# Fitting a nanobody to a streptococcal bacteriocin immunity protein

The target is a bacteriocin immunity protein from Streptococcus, or possibly one domain of it. The site is a mostly helical surface where hydrophobic side chains mix with polar and charged ones, next to a short terminal loop.

Target sequence: MMRNEFRERVEQLLQQKEINENSELSHLFRLAIQNLDRNEKYQTVMANLSQGLSLYLMTHHYQAPKSVIDFGLWIAKAPSQERGRLAFLQMLAQTLQGFR

Starting nanobody: QVQLVESGGGLVQPGGSLRLSCAASRSLFDVVSVGWYRQAPGKERESVASHLLDLLALYADSVKGRFTISRDNAKNTVYLQMNSLKPEDTAVYYCTTIRSDDYRRSWGQGTQVTVSS

A model of the two together, with the target as the first chain:
């Protein structure tokens, strides 16, 4: 599931209109790709991306495009000990409370 | 469609405890969230507790430290342990799930909890 699948999923997100038309989200995902291209550790890239998504949720009333929520749940299912994981899971759980 | 059936409600004195159960008709592996909401007469339905996958529980501030959500995946059952009950906890309690494939919410029929001297 590791580095290659993460990259593929981020690249697929960047092709979607709801991401491309959102400068904050597209910036976060493009930065993740740039850091992978610079050979940063996968765990560090994922942790930084999760931190950015957490801030996005906090500053956008715990609302995000469905594709971002799908991606966040995919990350949550991966075994992980990255810094900020608990905070990110809390943001996702808060976001799901708003679904009708 | 997930069918949800709550049980375990009743009348209890302040300071007492109850355990609510919620039987689900489908595997709890098909949902991203399970939870409990409540609705007092004349008030809006409000979230009490939720559980993201098998990873994390969230609670309303008013019940933190008193209520515990849990799940038994083998029995497809969600629980709410309610301790140190107060009159303001009086409400109909609803079990709820959010499906993983479309994020649609399902609700149970509700079970009455009454906390009164």
């Amino acid at each position: 599931m590791m580095r290659n699948e993460f990259r593929e999923r981020v690249e697929q997100l960047l092709q979607q209109k709801e991401i491309n038309e959102n400068s904050e989200l597209s910036h976060l995902f493009r930065l993740a790709i740039q850091n992978l291209d610079r050979n940063e550790k996968y765990q560090t890239v994922m942790a930084n991306l999760s931190q950015g998504l957490s801030l996005y949720l906090m500053t956008h009333h715990y609302q995000a495009p469905k594709s971002v929520i799908d991606f966040g749940l995919w990350i949550a299912k991966a075994p992980s000990q990255e810094r900020g994981r608990l905070a990110f899971l809390q943001m996702l759980a808060q976001t799901l409370q708003g679904f009708r | 469609q997930v069918q949800l059936v709550e049980s375990g409600g009743g009348l209890v004195q302040p300071g007492g405890s109850l355990r609510l159960s919620c039987a689900a008709s489908r595997s709890l592996f098909d949902v991203v969230s399970v939870g409990w909401y409540r609705q007092a007469p004349g008030k809006e339905r409000e979230s009490v507790a939720s559980h993201l996958l098998d990873l994390l529980a969230l609670y309303a501030d008013s019940v933190k430290g008193r209520f515990t959500i849990s799940r038994d995946n083998a029995k497809n059952t969600v629980y709410l342990q309610m301790n140190s009950l107060k009159p303001e906890d009086t409400a109909v309690y609803y079990c709820t799930t959010i499906r993983s494939d479309d994020y649609r919410r399902s609700w149970g029929q509700g079970t009455q909890v009454t906390v009164s001297s």

Numbering runs sequentially along each chain, without an antibody scheme. All structures here are computed, and each effect on binding is a judgment drawn from those predicted interfaces rather than a measurement. Every round mutates the current lead, initially the starting nanobody, and is compared with it.

## Round 1: Leu58Phe and Arg105Glu

The binder's Leu58, in CDR2, rests on the target's Ala93. Its CDR3 Arg105 lies against target Arg100 and hydrogen-bonds to the backbone of Leu96, Gln97 and Phe99. What do an aromatic ring and a reversed charge do here?

Predicted affinity falls sharply, and the complex cannot be modelled reliably. Glutamate cannot donate hydrogen bonds to backbone carbonyls, a possible cause, though the ring may also contribute.

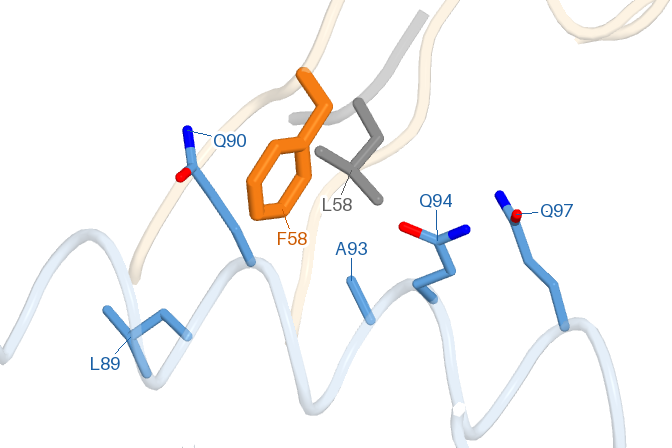
Leu58Phe near target Gln90, Ala93 and Gln97, with the old side chain gray, the new one orange and target residues blue. Here and below, any dashes link polar atoms that lie close in one sampled model; the discussion ignores those that don't recur across predictions.

## Round 2: Leu56Asn and Leu58Glu

In CDR2, Leu56 covers the target's Leu89 and Gln90, while Leu58 meets Ala93. Can both become polar?

Predicted affinity decreases steeply, again without a trustworthy binding arrangement. Removing neighbouring leucines may leave too little hydrophobic cover for this helix.

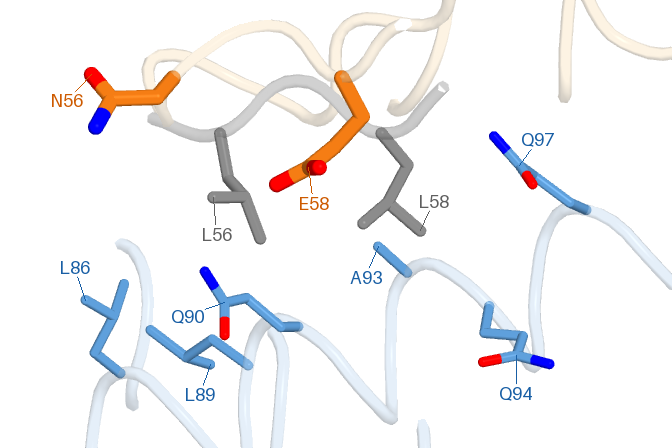
Leu56Asn and Leu58Glu beside target Leu89, Gln90 and Ala93.

## Round 3: Val32Ile and Leu52Val

CDR1's Val32 touches the target's Leu73 and Leu96, and CDR2's Leu52 touches Leu89 and Ala93. Does it matter if one grows and the other shrinks?

It does: predicted affinity falls. Ile32 loses target Leu73, Val52 loses Leu89, and the binder's Leu55 leaves Ala76. Shape probably counts as well as hydrophobicity.

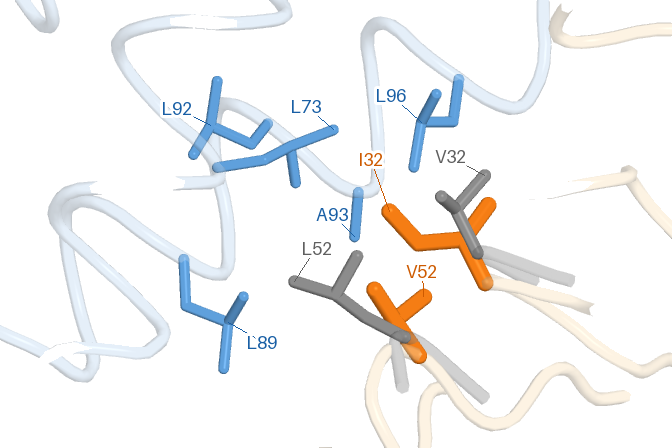
Val32Ile and Leu52Val among target Leu73, Leu89, Ala93 and Leu96.

## Round 4: Leu56Phe and Ser100Gln

Leu56 sits on the target's Leu89 and Gln90, whereas Ser100, in CDR3, has no lasting partner. What comes of enlarging both?

Predicted affinity rises, making this the current lead. Phe56 extends to target Leu86 and Ala93, Gln100 grazes Lys77, and framework Ser47 gains a hydrogen bond to Gln97. Broader coverage may help, although neither mutation is isolated.

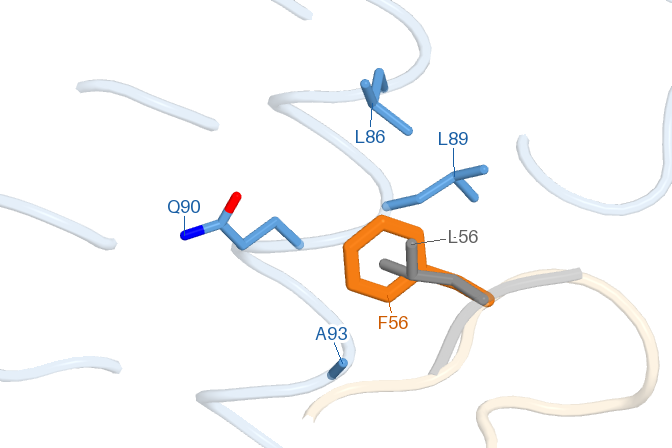
Leu56Phe against target Leu86, Leu89, Gln90 and Ala93.

## Round 5: Ser33Leu and Phe56Leu

CDR1's Ser33 only brushes the target's Leu96, while Phe56 spans Leu86, Leu89, Gln90 and Ala93. What if bulk is added at 33 and withdrawn at 56?

Predicted affinity increases, and both mutations enter the current lead. Leu33 settles against target Leu96 and Gln97, plausibly filling space that serine left empty. Leu56 regains its original contacts, and binder Gln100 now meets Leu73 and hydrogen-bonds to Lys77. The ring at 56 appears dispensable.

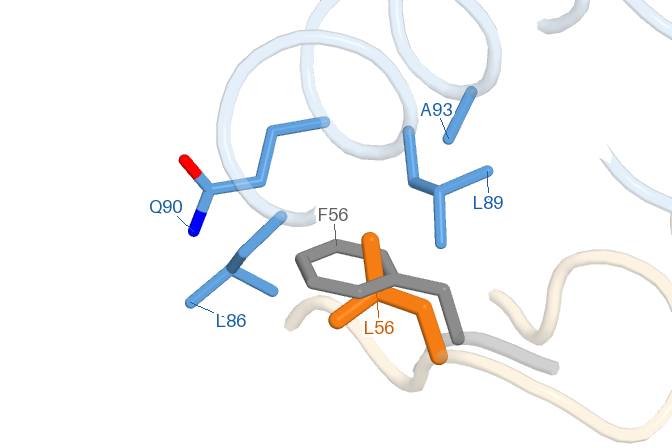
Phe56Leu against target Leu86, Leu89, Gln90 and Ala93.

## Round 6: Leu55Ile and Arg105Lys

CDR2's Leu55 contacts the target's Ala76 and Leu89. Arg105 hydrogen-bonds to the target backbone at Gln97 and Phe99 and leans on Arg100. Will close relatives serve?

Predicted affinity holds about level, so the current lead stays. Ile55 gives up target Leu89, but Lys105 keeps those backbone bonds, presumably because it too is a long, positive donor.

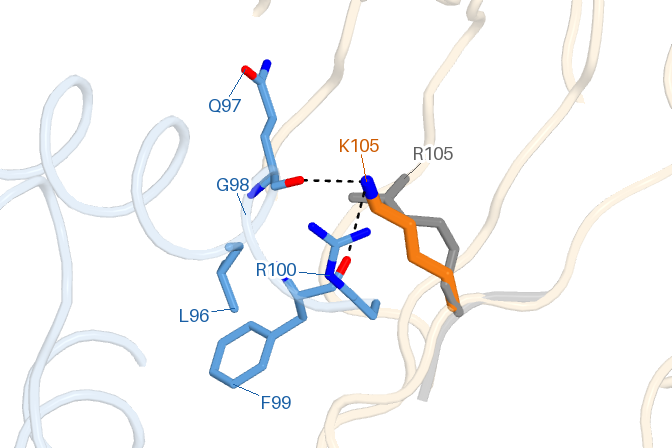
Arg105Lys beside the target stretch from Leu96 to Arg100.

## Round 7: Gln100Glu and Arg105Asn

Gln100 touches the target's Leu73 and bonds to Lys77, while Arg105 holds the backbone around Phe99. How do an acid and a short amide compare?

Predicted affinity decreases. Glu100 forms a salt bridge with target Lys77 but leaves Leu73, and Asn105 merely skims Gln97 and Arg100. Asparagine seems too short for the backbone bonds, and the salt bridge apparently does not compensate.

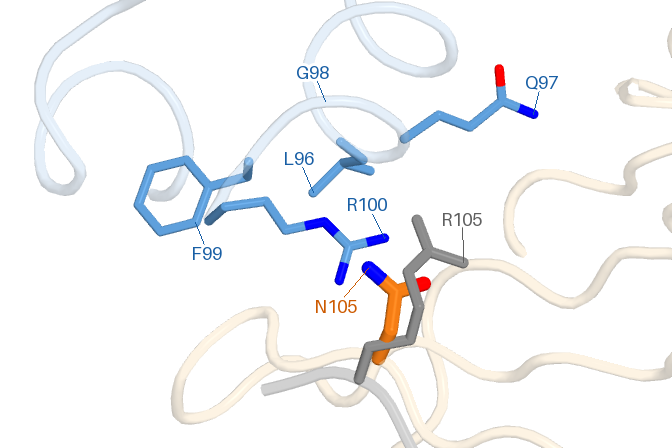
Arg105Asn near target Gln97, Phe99 and Arg100.

## Round 8: Leu56Phe and Leu58Phe

These CDR2 leucines cover the target's Leu89, Gln90 and Ala93. Is there room for two rings?

Predicted affinity falls a long way. Phe58 spreads over target Leu86, Leu89, Gln90 and Ala93, while Phe56 shifts toward Ala76. The binder's Leu52 and Leu55 lose Ala93 and Ala76, respectively. Since Phe56 featured in an earlier lead, crowding between the rings is a reasonable inference.

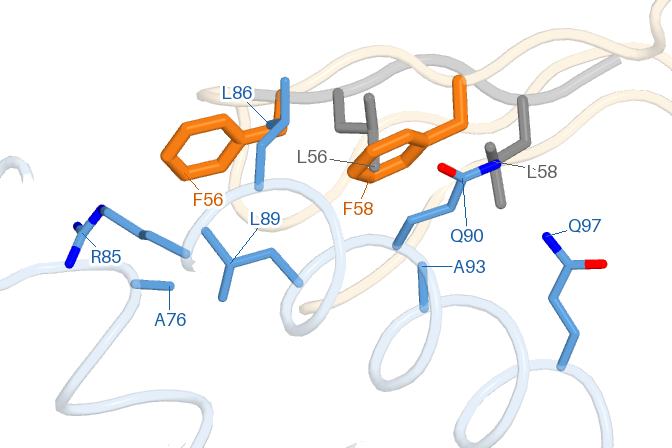
Leu56Phe and Leu58Phe near target Ala76, Leu86, Leu89 and Ala93.

## Round 9: Leu33Ile and Leu55Pro

Leu33 lies against the target's Leu96 and Gln97, and Leu55 against Ala76 and Leu89. What follows from changing the branching of one and stiffening the other?

A large decrease in predicted affinity follows. Ile33 trades target Gln97 for Ala93, and Pro55 abandons its partners for glancing contact with Arg85 and Leu86. Proline may reshape CDR2, though either mutation could be costly.

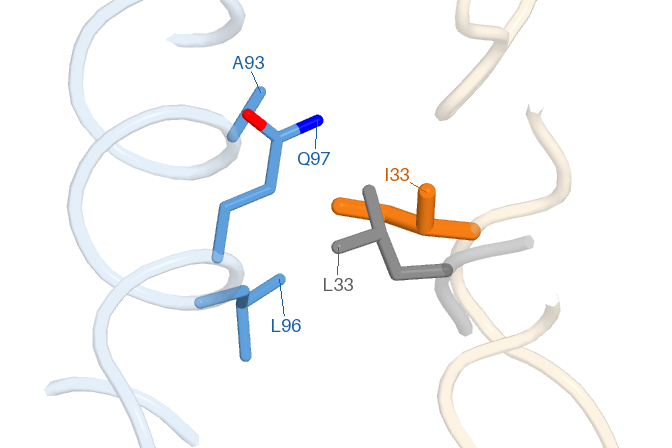
Leu33Ile beside target Ala93, Leu96 and Gln97.

## Round 10: Leu55Ile and Arg105Val

Leu55 meets the target's Ala76 and Leu89, and Arg105 bonds to the backbone of Gln97 and Phe99. Can isoleucine and valine stand in?

Predicted affinity falls. Ile55 again retains only target Ala76, while Val105 touches Phe99 and Arg100 without hydrogen bonds. This design differs from round 6 only at 105, so lysine is favored over valine, probably for its backbone bonds.

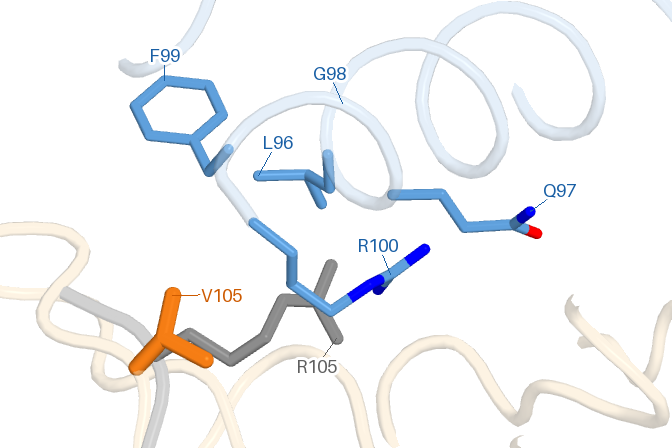
Arg105Val near target Gln97, Phe99 and Arg100.

## Round 11: Tyr103Arg and Arg105Gln

CDR3's Tyr103 nestles among the target's Lys66, Ile69, Leu73, Leu96 and Phe99 and hydrogen-bonds to Asp70. Arg105 holds the nearby backbone. What happens when the positive charge moves to 103?

Predicted affinity decreases greatly. Arg103 makes a salt bridge with target Asp70 but approaches the like-charged Lys66 and forfeits the hydrophobic contacts. Gln105 keeps only its contact with target Arg100. Both losses probably matter.

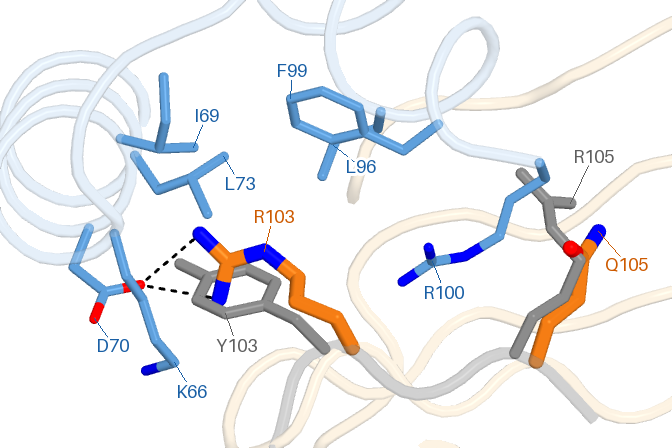
Tyr103Arg and Arg105Gln among target Lys66, Asp70, Leu73, Phe99 and Arg100.

## Round 12: Leu53Lys and Gln100Tyr

CDR2's Leu53 leans on the target's Lys77, while Gln100 bonds to that lysine and touches Leu73. How will a positive charge and a ring be received?

Predicted affinity falls markedly. Lys53 sits close to target Lys77, suggesting repulsion, and Tyr100 finds no stable partner.

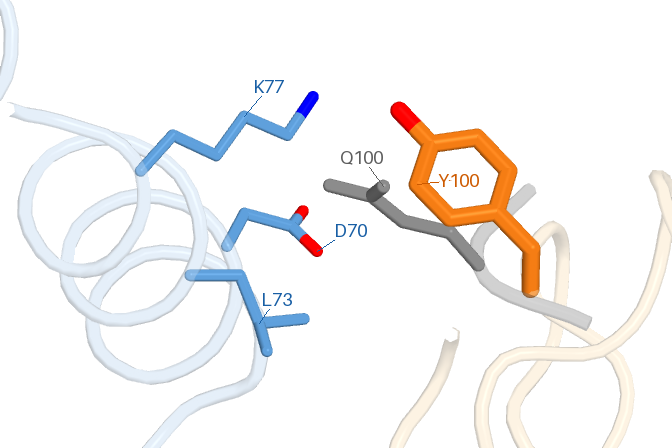
Gln100Tyr near target Asp70, Leu73 and Lys77.

## Round 13: Leu33Lys and Ser50His

Leu33 covers the target's Leu96 and Gln97, and CDR2's Ser50 hydrogen-bonds to Gln97. Do larger polar groups suit this spot?

There is a steep decrease in predicted affinity. Lys33 keeps both contacts and bonds to target Gln97 and the Ala93 backbone, while His50 touches both without hydrogen bonding. The contacts hardly explain the result, though burying a charge may be expensive.

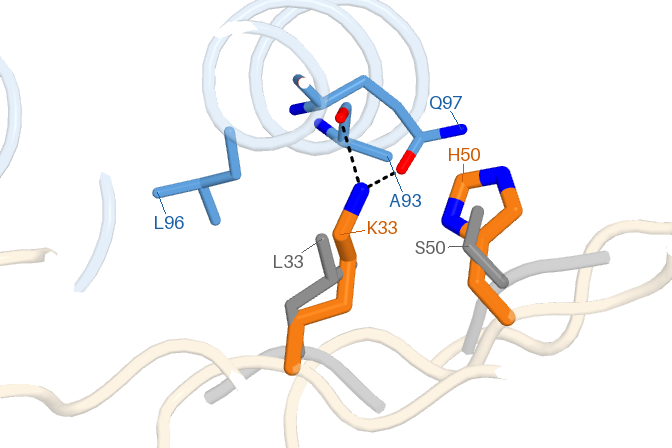
Leu33Lys and Ser50His beside target Ala93, Leu96 and Gln97.

## Round 14: Leu52Ile and Gln100Trp

Leu52 rests on the target's Leu89 and Ala93, and Gln100 engages Leu73 and Lys77. What do a leucine isomer and a large ring offer?

Predicted affinity falls substantially. Ile52 adds target Leu92, and Trp100 touches Leu73 and Lys77 without the hydrogen bond. Meanwhile, binder Leu33 loses Leu96 and Gln97, and Leu55 loses Ala76, suggesting a disturbed overall fit.

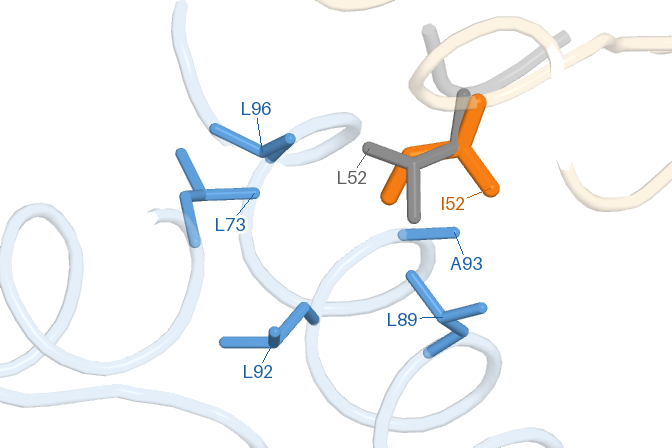
Leu52Ile near target Leu89, Leu92 and Ala93.

## Round 15: Leu58Asn and Arg104Lys

Leu58 touches the target's Ala93, while CDR3's Arg104 just reaches target Arg100. What is the effect of an amide and a different base?

Predicted affinity rises, and the pair joins the current lead. Asn58 hydrogen-bonds to target Gln90, while Lys104 remains marginal. Binder Gln100 now bonds to Asp70, Leu53 gains Leu73, and Ser47 replaces Ser50 in bonding to Gln97. A small amide plausibly suits this polar edge, though its share is not isolated.

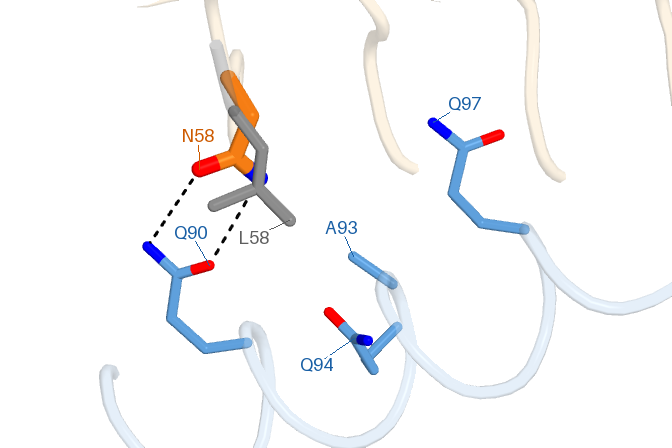
Leu58Asn near target Gln90, Ala93 and Gln97.

## Round 16: Leu52Ile and Asn58Phe

Leu52 contacts the target's Leu89 and Ala93, and Asn58 bonds to Gln90. How do isoleucine and phenylalanine fare together?

Predicted affinity decreases. Ile52 adds target Leu92 and Leu96, and Phe58 lies on Gln90 and Ala93. However, the hydrogen bonds to Gln90 and from binder Ser47 to Gln97 disappear, perhaps outweighing the extra packing.

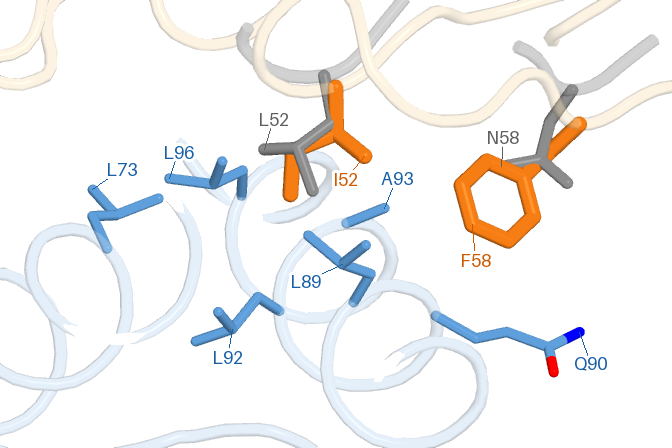
Leu52Ile and Asn58Phe near target Leu89, Gln90, Ala93 and Leu96.

## Round 17: Leu52Ile and Leu53Val

Leu52 covers the target's Leu89 and Ala93, and Leu53 covers Leu73 and Lys77. Can both branch closer to the backbone?

Predicted affinity falls heavily. Ile52 exchanges target Leu89 for Leu96, and Val53 loses Leu73. Leucine's reach and shape probably fit these helices better.

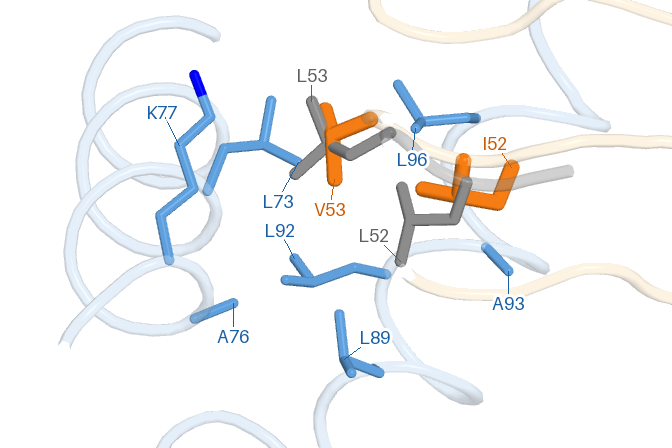
Leu52Ile and Leu53Val among target Leu73, Lys77, Leu89 and Leu96.

## Round 18: Val32Tyr and Gln100Arg

Val32 touches the target's Leu73 and Leu96, while Gln100 meets Leu73 and bonds to Asp70. What do longer hydrogen-bond donors bring?

Predicted affinity decreases. Tyr32 keeps valine's contacts and bonds to target Asp70, but the binder's new Arg100 lands near Lys77. Binder Leu53 and Tyr103 also lose Leu73, so repulsion and crowding may both contribute.

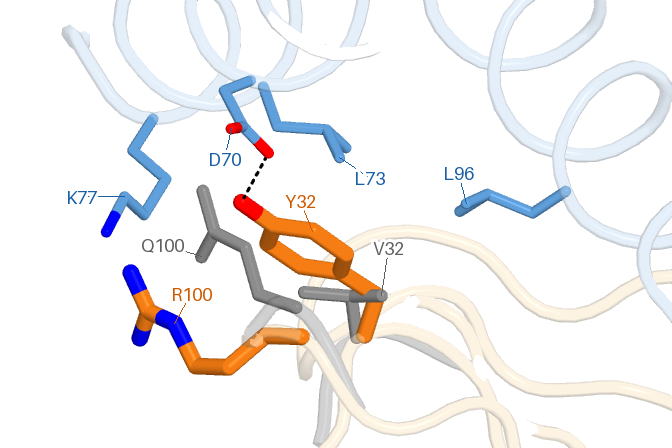
Val32Tyr and Gln100Arg near target Asp70, Leu73, Lys77 and Leu96.

## Round 19: Leu33Ala and Gln100Leu

Leu33 sits against the target's Leu96 and Gln97, and Gln100 engages Asp70 and Leu73. What if the first is trimmed and the second made nonpolar?

Predicted affinity falls sharply. Ala33 has no consistent contact, and Leu100 only grazes target Lys77. Alanine is probably too short, and leucine cannot replace the bond to Asp70.

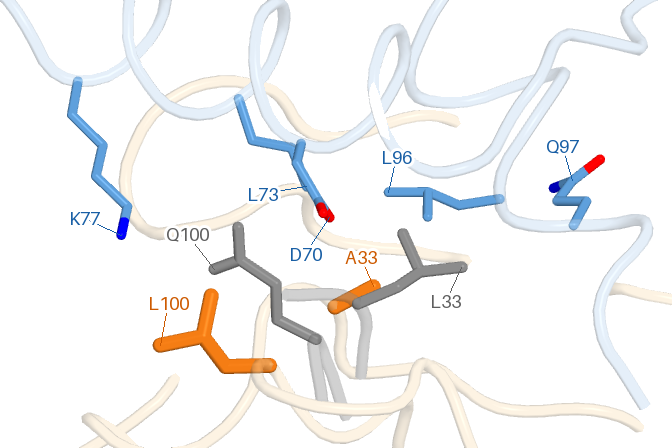
Leu33Ala and Gln100Leu near target Asp70, Lys77, Leu96 and Gln97.

## What this target wants from a binder

The best design overall comes from round 15 and carries Ser33Leu, Leu58Asn, Ser100Gln and Arg104Lys. Its interface is modelled with confidence, and its predicted affinity is far above the starting nanobody's.

Final nanobody: QVQLVESGGGLVQPGGSLRLSCAASRSLFDVVLVGWYRQAPGKERESVASHLLDLLANYADSVKGRFTISRDNAKNTVYLQMNSLKPEDTAVYYCTTIRQDDYKRSWGQGTQVTVSS

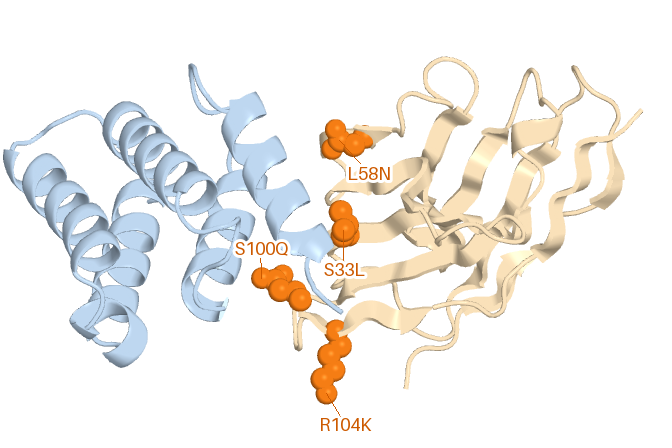
The final complex, with the target pale blue, the binder pale orange and the side chains that differ from the start as orange spheres.

Because mutations came in pairs, most single-position preferences are inferences. The predictions favor an aliphatic centre, with binder Val32 and leucines at 33, 52, 53, 55 and 56 covering the target's Leu73, Ala76, Leu89, Ala93 and Leu96. Ile55 appears tolerable. They also favor Tyr103, whose ring meets a hydrophobic cluster while its hydroxyl reaches target Asp70.

Around this centre, the predictions favor neutral hydrogen-bonding groups: Asn58 for the target's Gln90, Gln100 for Asp70 or Lys77, and Ser47 for Gln97. Binder position 105 seems to need arginine or lysine to reach the backbone of target Gln97 and Phe99.

They disfavor positive charges facing the target's Lys66 or Lys77, rings at binder positions 58 or 100, isoleucine or valine at 52, proline at 55, and a short or charged side chain at 33. Added contacts tend not to raise predicted affinity when they displace the packing and hydrogen bonds already in place.